A binder at this site has to fit a helix and a neighbouring strand at once, on a surface where charged side chains lie beside greasy ones. Covering the greasy groups releases water, but covering a charge or a backbone amide is costly unless it finds a new partner. The target is a TonB C-terminal domain-containing protein from Hyphomicrobiales, and the binder is a nanobody of 122 residues.

Target sequence: MPTEGGDELLSYKEIVFGLLERAKQYPQSARERGAHGSAVVSFTLNDAGDLTNVSLLQSSGETDLDIESLALVSRAAPFPRPPLGAQRSFAAEITFGLERND

Starting nanobody: QVQLVESGGGVVQAGGSLRLSCAASGSISSIYQMAWYRQAPGNVRRLVAAIKVSDDSTNYEDSVRGRFTISRDNAENTVSLQMNSLKPEDTAIYYCNVIEKGLLDGIRFISWGQGTQVTVSS

Predicted complex (target, then binder):
Amino acid sequence: MPTEGGDELLSYKEIVFGLLERAKQYPQSARERGAHGSAVVSFTLNDAGDLTNVSLLQSSGETDLDIESLALVSRAAPFPRPPLGAQRSFAAEITFGLERND
Amino acid sequence: QVQLVESGGGVVQAGGSLRLSCAASGSISSIYQMAWYRQAPGNVRRLVAAIKVSDDSTNYEDSVRGRFTISRDNAENTVSLQMNSLKPEDTAIYYCNVIEKGLLDGIRFISWGQGTQVTVSS
């Protein structure tokens, strides 16, 4: 099995989501209120890896978390050039305040 | 990664029924939620129904509540949408999606199928 973290077997999708994770911030206003939740966002890249669209598919129930969910995608751009045939439309669930308890 | 194959679309008269099916393969143990969205001509893709794997809780768009039923098959990793009392406004491309348990903190992958056309004639 390939190892994570820069192996050439890491798919383009995994690279994109790693960049999103590194761009994610918990808004201070939400943290101070103890607000938590999950938003779903959609975004599209062109052939050069530039962000061409970002939209909220499902609200977290908290306005500042929804704003951050959109903003982090914009902050992560531009993405690396997608390989030929790579997925260019993405959707992600972005969760704030939950531990990883899958 | 998860791959999705939709089936069951077609042409049906108003008042009729269709059953859509979506089979998931690949990293299926990572699936957190399965859902159906639809996109009518000239419109954005919108949620129709979703079901969470953990507790089978469901969520429906208001316009389909009582007419459509989402269900999943644990053994086959299949989500289905039973669509009854179909109306012309239900005409759309229907897309299956899944949300996966991610390896990354707080961000989960979402995978989409290619879509299946549903056309309801009056």

Residues are numbered sequentially along each chain, not by an antibody scheme. The starting design engages through its CDR3 loop, which lies against the target's helix from Lys13 to Glu21 and pairs with its strand from Ala91 to Thr95. All structures and outcomes here are computed predictions and may not reflect real binding. Each variant is made from, and compared with, the best design so far, called the incumbent.

## Variant 1

Problem: Predict the consequence of I28V+D105N for target engagement.

Solution: Probably stronger engagement, so both changes are kept. Binder Asp105 only grazes target Glu21 and Lys24, whereas Asn105 hydrogen-bonds to the Glu21 backbone and, through its own backbone, to Lys24. Replacing an acid with a neutral donor beside a glutamate plausibly helps. Binder position 28 makes no lasting contact either way.

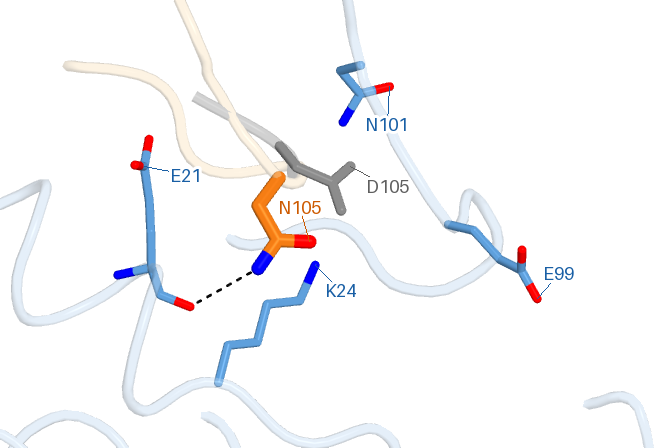
D105N near target Glu21 and Lys24, with the old side chain gray, the new one orange and target residues blue. These views use one predicted model apiece and draw its polar contacts as dashes; the text goes by what most predictions agree on, which may be fewer bonds.

## Variant 2

Problem: Which direction does the predicted affinity move with I107L+R108S?

Solution: Downward, and no reliable pose emerges. In the incumbent, binder Ile107 nestles among target Phe17, Leu20, Glu21, Lys24 and Ile94, while Arg108 holds target Glu93 by a backbone hydrogen bond and a salt bridge. Either the altered branching or the lost charge could be responsible.

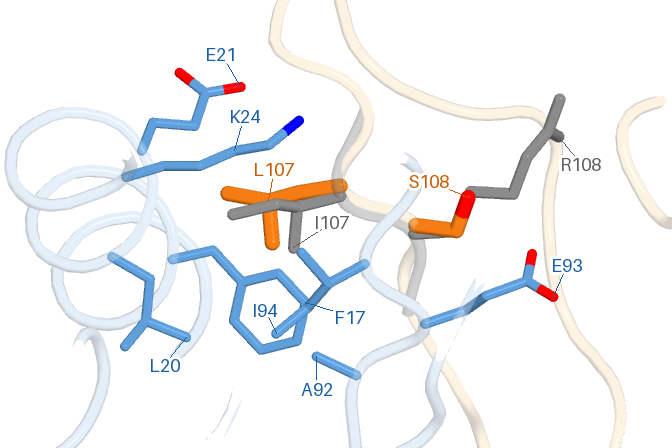
I107L+R108S with target Phe17, Leu20, Glu93 and Ile94.

## Variant 3

Problem: Explain briefly how L103D+R108Y is expected to change binding.

Solution: It erodes predicted binding, and the nanobody docks differently. Binder Tyr108 pairs its backbone with target Ala91, abandoning the arginine's links to Glu93. Binder Asp103 just brushes target Lys13, which seems poor compensation.

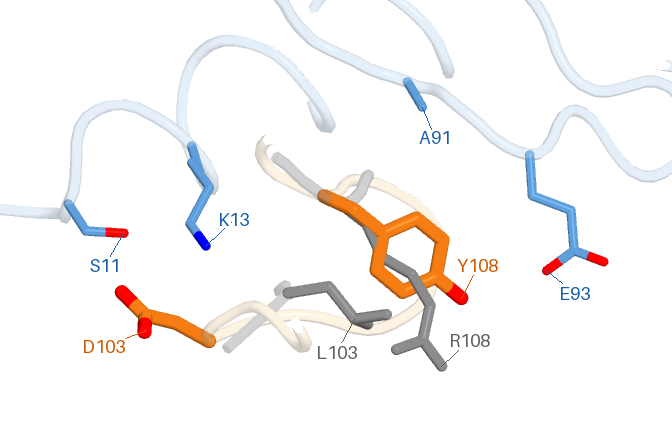
L103D+R108Y near target Lys13, Ala91 and Glu93, with the old binder laid onto the new pose.

## Variant 4

Problem: Should L104F+G106A be considered a gain-of-binding variant?

Solution: No, predicted binding is neutral, and the incumbent stays. Binder Phe104 rests on target Glu21, where leucine made a backbone hydrogen bond. Ala106 keeps its backbone bond to target Thr95 and adds contact with Lys24. Binder Trp112 reaches target Ala91 but Asn105 loses its hydrogen bonds, so gains and losses may cancel.

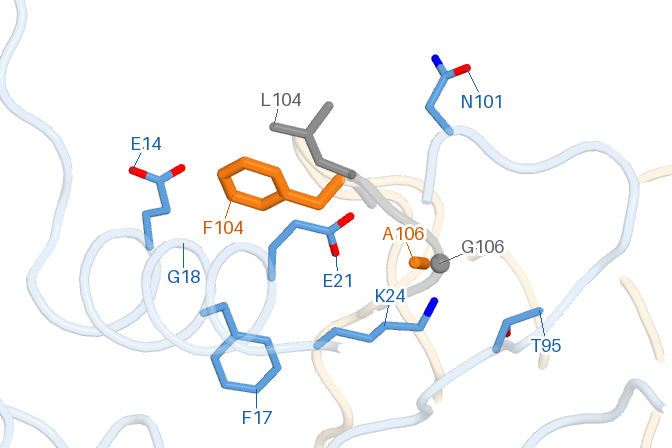
L104F+G106A with target Glu21, Lys24 and Thr95.

## Variant 5

Problem: What happens to binding when the binder carries L103T+R108V?

Solution: Binding probably deteriorates sharply, with no dependable pose. Binder Leu103 has no lasting contact to lose, so suspicion falls on Arg108, since valine cannot replace its salt bridge to target Glu93. The paired changes leave this unproven.

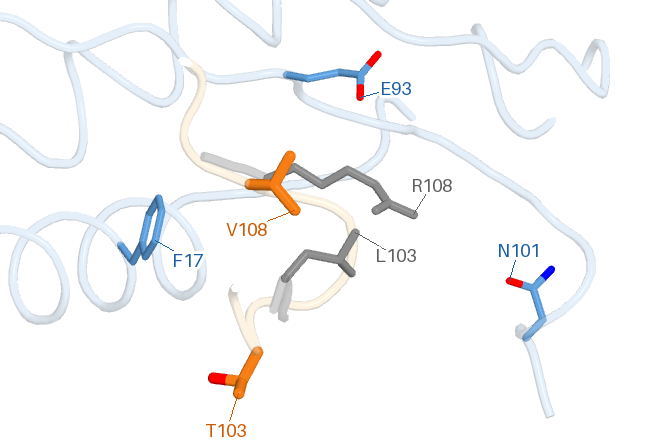
L103T+R108V with target Phe17 and Glu93.

## Variant 6

Problem: Predict the consequence of I107V+I110L for target engagement.

Solution: Probably no real change, so neither is adopted. Binder Val107, branched near the backbone like isoleucine, touches the same target residues. Leu110 keeps the backbone bond to target Ala91 but leaves Val40, while binder Phe109 and Trp112 pick up target Phe90 and Ala91 respectively.

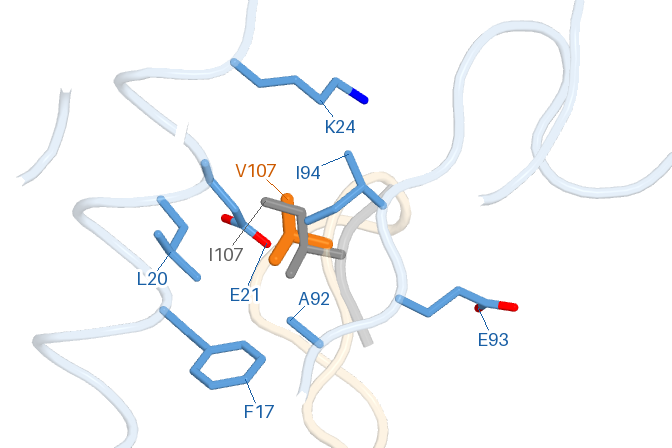
I107V among target Phe17, Leu20 and Ile94.

## Variant 7

Problem: Which way is affinity expected to move with L103M+N105R+I107Y?

Solution: Steeply downward, without a credible pose. Tyrosine may be too large for the space binder Ile107 fills between the target's helix and strand. Arginine also replaces the hydrogen-bonding Asn105 and brings a positive charge toward target Lys24, so the blame cannot be assigned.

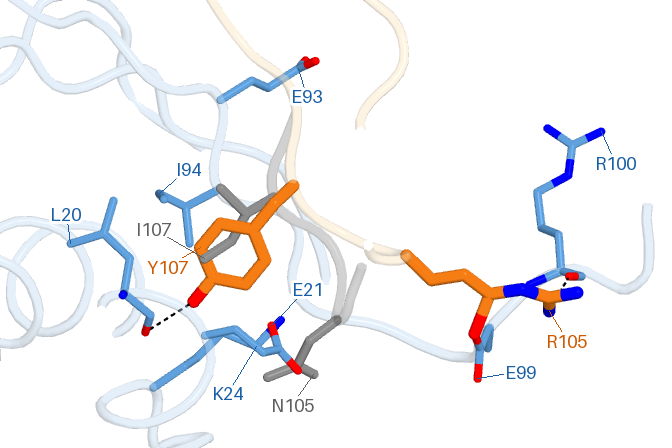
N105R+I107Y with target Leu20, Glu21, Lys24 and Ile94.

## Variant 8

Problem: Explain briefly how I107D+I110K is expected to change binding.

Solution: It severely erodes predicted binding, and no pose can be trusted. Binder Asp107 would bury a charge against target Phe17, Leu20 and Ile94, close to the acidic Glu21. That is the likelier cause, although Lys110 also replaces an isoleucine lying on target Val40 and Ala91.

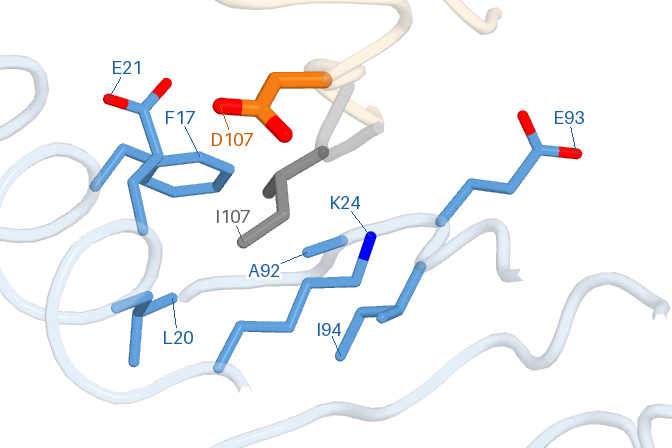
I107D near target Phe17, Leu20, Glu21 and Ile94, with the variant laid onto the earlier design's pose.

## Variant 9

Problem: Should D56G+G102S+L103V be considered a gain-of-binding variant?

Solution: Yes, it is predicted to gain binding and becomes the incumbent. None of these binder positions touches the target consistently, before or after, so contacts do not explain the gain. An effect on loop shape is one possibility.

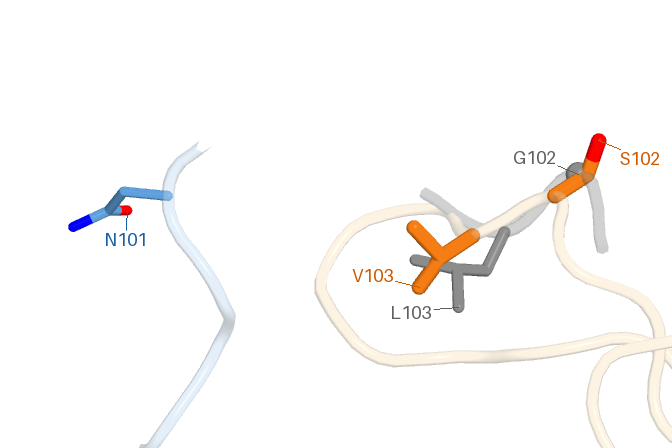
G102S+L103V with target Asn101.

## Variant 10

Problem: What happens to binding when the binder carries F109I+I110A?

Solution: Binding probably deteriorates. Binder Ile109 still meets target Lys13 and Phe17. Ala110 makes a backbone bond to target Ala91 but loses Val40, Ala92 and Glu93. Two smaller side chains presumably cover less surface, and a new hydrogen bond from binder Ser111 to target Lys13 does not make up the difference.

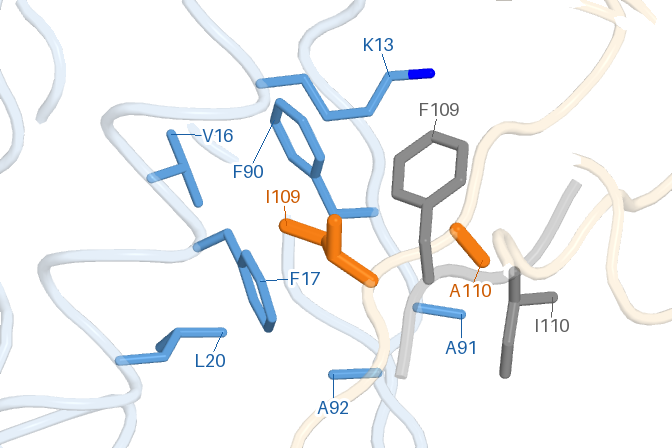
F109I+I110A with target Lys13, Phe17, Ala91 and Ala92.

## Variant 11

Problem: Predict the consequence of L104V+G106S for target engagement.

Solution: Probably much weaker engagement. Binder Val104 still touches target Glu21, and Ser106 keeps the Thr95 bond while adding a hydrogen bond to Glu21 and contact with Lys24. Binder Asn105, however, loses its hold on those two residues. The turn may be disturbed, but a similar loss accompanied a neutral result in variant 4, so the size of this drop is unexplained.

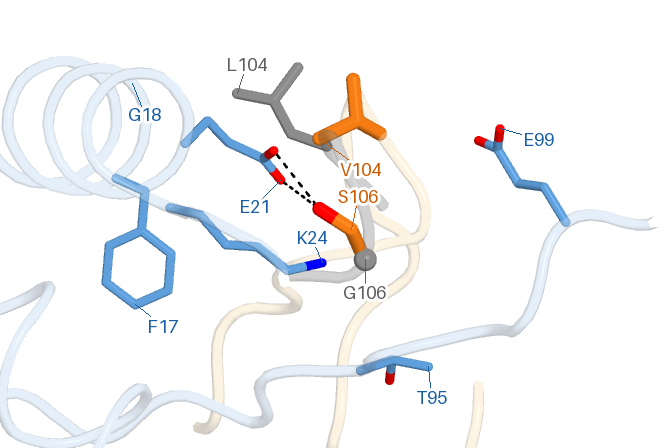
L104V+G106S with target Glu21, Lys24 and Thr95.

## Variant 12

Problem: Which direction does the predicted affinity move with I99Q+I110E?

Solution: Upward, and both changes are carried forward. Binder Gln99 hydrogen-bonds to target Glu93, which isoleucine merely leaned on. Glu110 lies on target Val40 and Ala91 and bonds to the Ala91 backbone, while binder Ser102 gains contact with target Phe17. These gains apparently outweigh placing Glu110 near the like-charged Glu93, though neither change is tested alone.

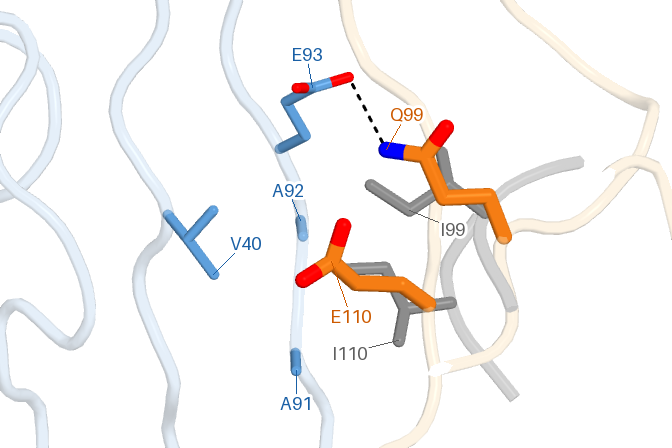
I99Q+I110E with target Val40, Ala91 and Glu93.

## Variant 13

Problem: Explain briefly how Q33R+F109K is expected to change binding.

Solution: It erodes predicted binding. Binder Phe109 in this incumbent spans target Lys13, Phe17, Leu20, Phe90 and Ala92. Lysine keeps only the first two, and its new salt bridge to target Glu14 seems a poor trade for buried hydrophobic surface. Binder Ser102 and Leu104 also leave target Phe17, while Arg33 makes no lasting contact.

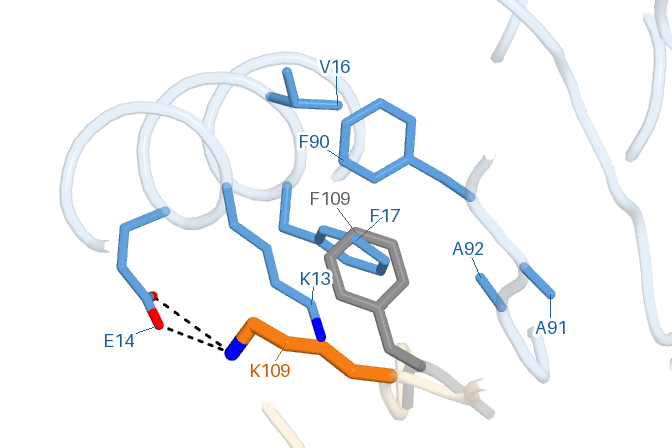
F109K with target Lys13, Glu14, Phe17 and Phe90.

## Variant 14

Problem: Should Q99P+F109V be considered a gain-of-binding variant?

Solution: No, it is predicted to lose binding heavily, with no settled pose. Proline cannot make binder Gln99's hydrogen bond to target Glu93 and may distort the base of CDR3. Valine is probably too short to bridge helix and strand as Phe109 does.

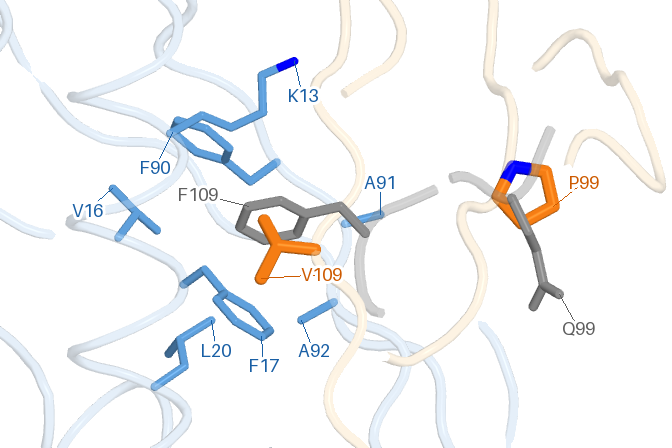
Q99P+F109V with target Phe17, Leu20 and Phe90.

## Variant 15

Problem: What happens to binding when the binder carries V103L+F109G?

Solution: Binding probably deteriorates badly. Without a side chain, binder position 109 only skims target Phe17, Ala91 and Ala92, and Ser102, Leu104 and Asn105 lose packing against the target's helix. Binder Leu103 settles on target Glu14 and Phe17, and Arg108 regains its salt bridge to Glu93, but neither appears to replace the ring.

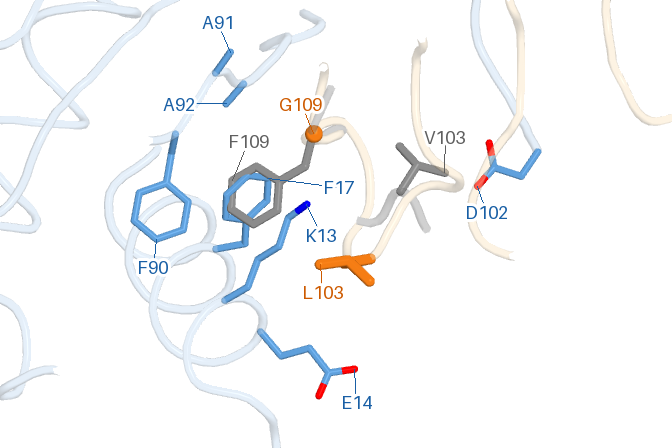
V103L+F109G with target Glu14, Phe17, Ala91 and Ala92.

## Variant 16

Problem: Predict the consequence of G106Q+F109Y for target engagement.

Solution: Probably far weaker engagement, in a shifted pose. Binder Gln106 adds hydrogen bonds to target Glu21 and Lys24, but Tyr109 loses Leu20, Phe90 and Ala92, and Gln99 lets go of target Glu93. The hydroxyl may suit that greasy recess poorly, or the glutamine may push the loop aside.

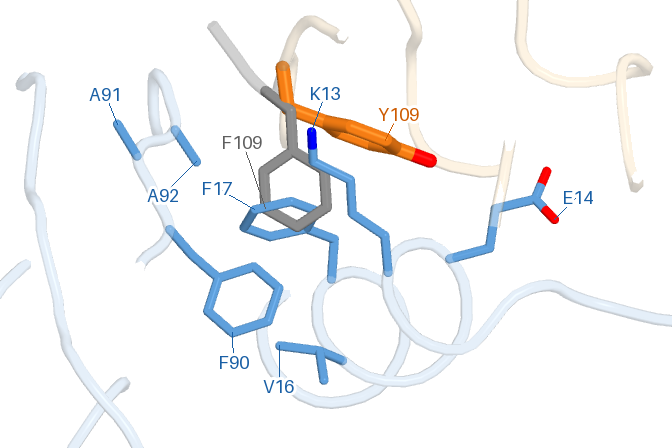
F109Y with target Lys13, Phe17, Phe90 and Ala92.

## Variant 17

Problem: Which way is affinity expected to move with G106I+F109R?

Solution: Sharply downward, and no convincing pose is found. Isoleucine may crowd the turn where binder Gly106 bonds to target Thr95. Arg109 would bring a positive charge to a largely hydrophobic spot beside target Lys13. Either could be enough.

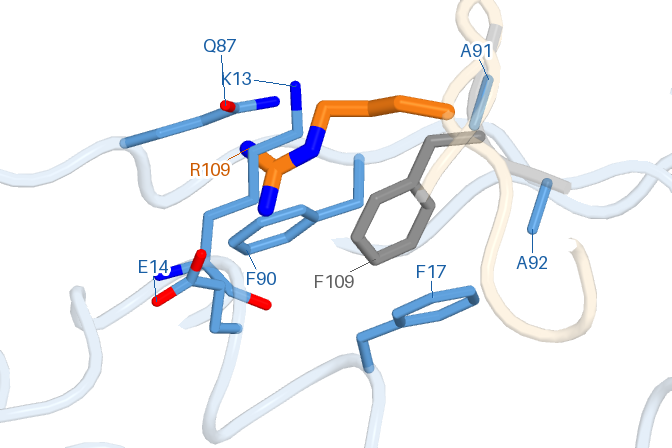
F109R near target Lys13, Phe17 and Phe90, with the variant laid onto the earlier design's pose.

## Variant 18

Problem: Explain briefly how E100R+L104E+R108Y is expected to change binding.

Solution: It greatly erodes predicted binding, leaving the pose uncertain. Binder Glu100's salt bridge to target Lys13 would turn into repulsion, and Glu104 would put an acid where leucine covers target Phe17 and Glu21. Tyrosine also replaces Arg108 opposite target Glu93, so there are several plausible causes.

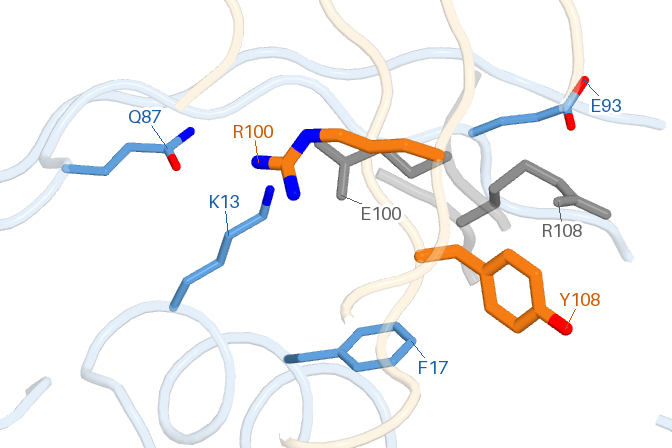
E100R+R108Y near target Lys13 and Glu93, with the variant laid onto the earlier design's pose.

## Variant 19

Problem: Should Q99R+S102I be considered a gain-of-binding variant?

Solution: No, a large loss is predicted. Binder Arg99 and Arg108 both form salt bridges to target Glu93, Ile102 keeps serine's contact with target Phe17, and Asn105 gains a hydrogen bond to target Glu21. These contacts look favorable and do not account for the result.

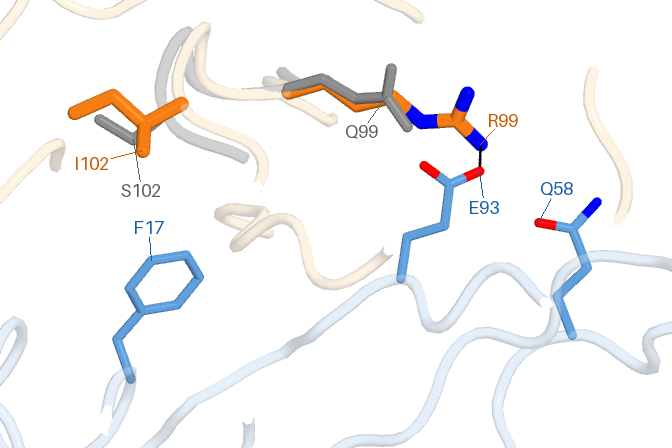
Q99R+S102I with target Phe17 and Glu93.

## What the target wants

The best design is variant 12, which combines I28V+D56G+I99Q+G102S+L103V+D105N+I110E. Its predicted binding is far better than that of the starting design, and its modelled interface is moderately confident.

Final nanobody: QVQLVESGGGVVQAGGSLRLSCAASGSVSSIYQMAWYRQAPGNVRRLVAAIKVSDGSTNYEDSVRGRFTISRDNAENTVSLQMNSLKPEDTAIYYCNVQEKSVLNGIRFESWGQGTQVTVSS

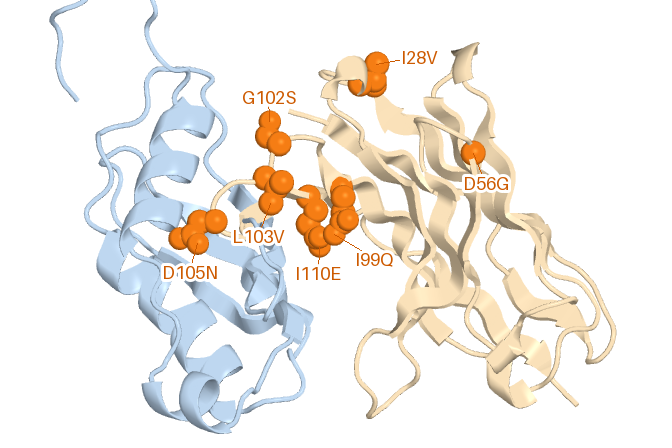
The whole final complex, with the target pale blue, the binder pale orange and side chains that differ from the start as orange spheres.

The predictions favor a CDR3 whose backbone pairs with the target's strand, with binder positions 106, 108 and 110 facing target Thr95, Glu93 and Ala91. Between these, two hydrophobic side chains reach toward the helix. Binder position 107 suits isoleucine or valine, set against target Phe17, Leu20 and Ile94. Position 109 suits phenylalanine, against target Phe17, Leu20 and Phe90, and every variant replacing it fares worse, though each carries a second change.

Around this core, the binder does best with Glu100 opposite target Lys13, Asn105 at target Glu21 and Lys24, and Gln99 and Arg108 beside target Glu93. Position 104 suits leucine or phenylalanine, and 106 glycine or alanine. Position 110 accepts isoleucine, leucine or, alongside Gln99, glutamate.

The predictions argue against charges or hydroxyls at binder positions 107 and 109, a smaller side chain at 109, anything larger than alanine at 106, and the loss of Arg108. They also discourage trading the fit of the hydrophobic core for extra salt bridges or hydrogen bonds at its edge.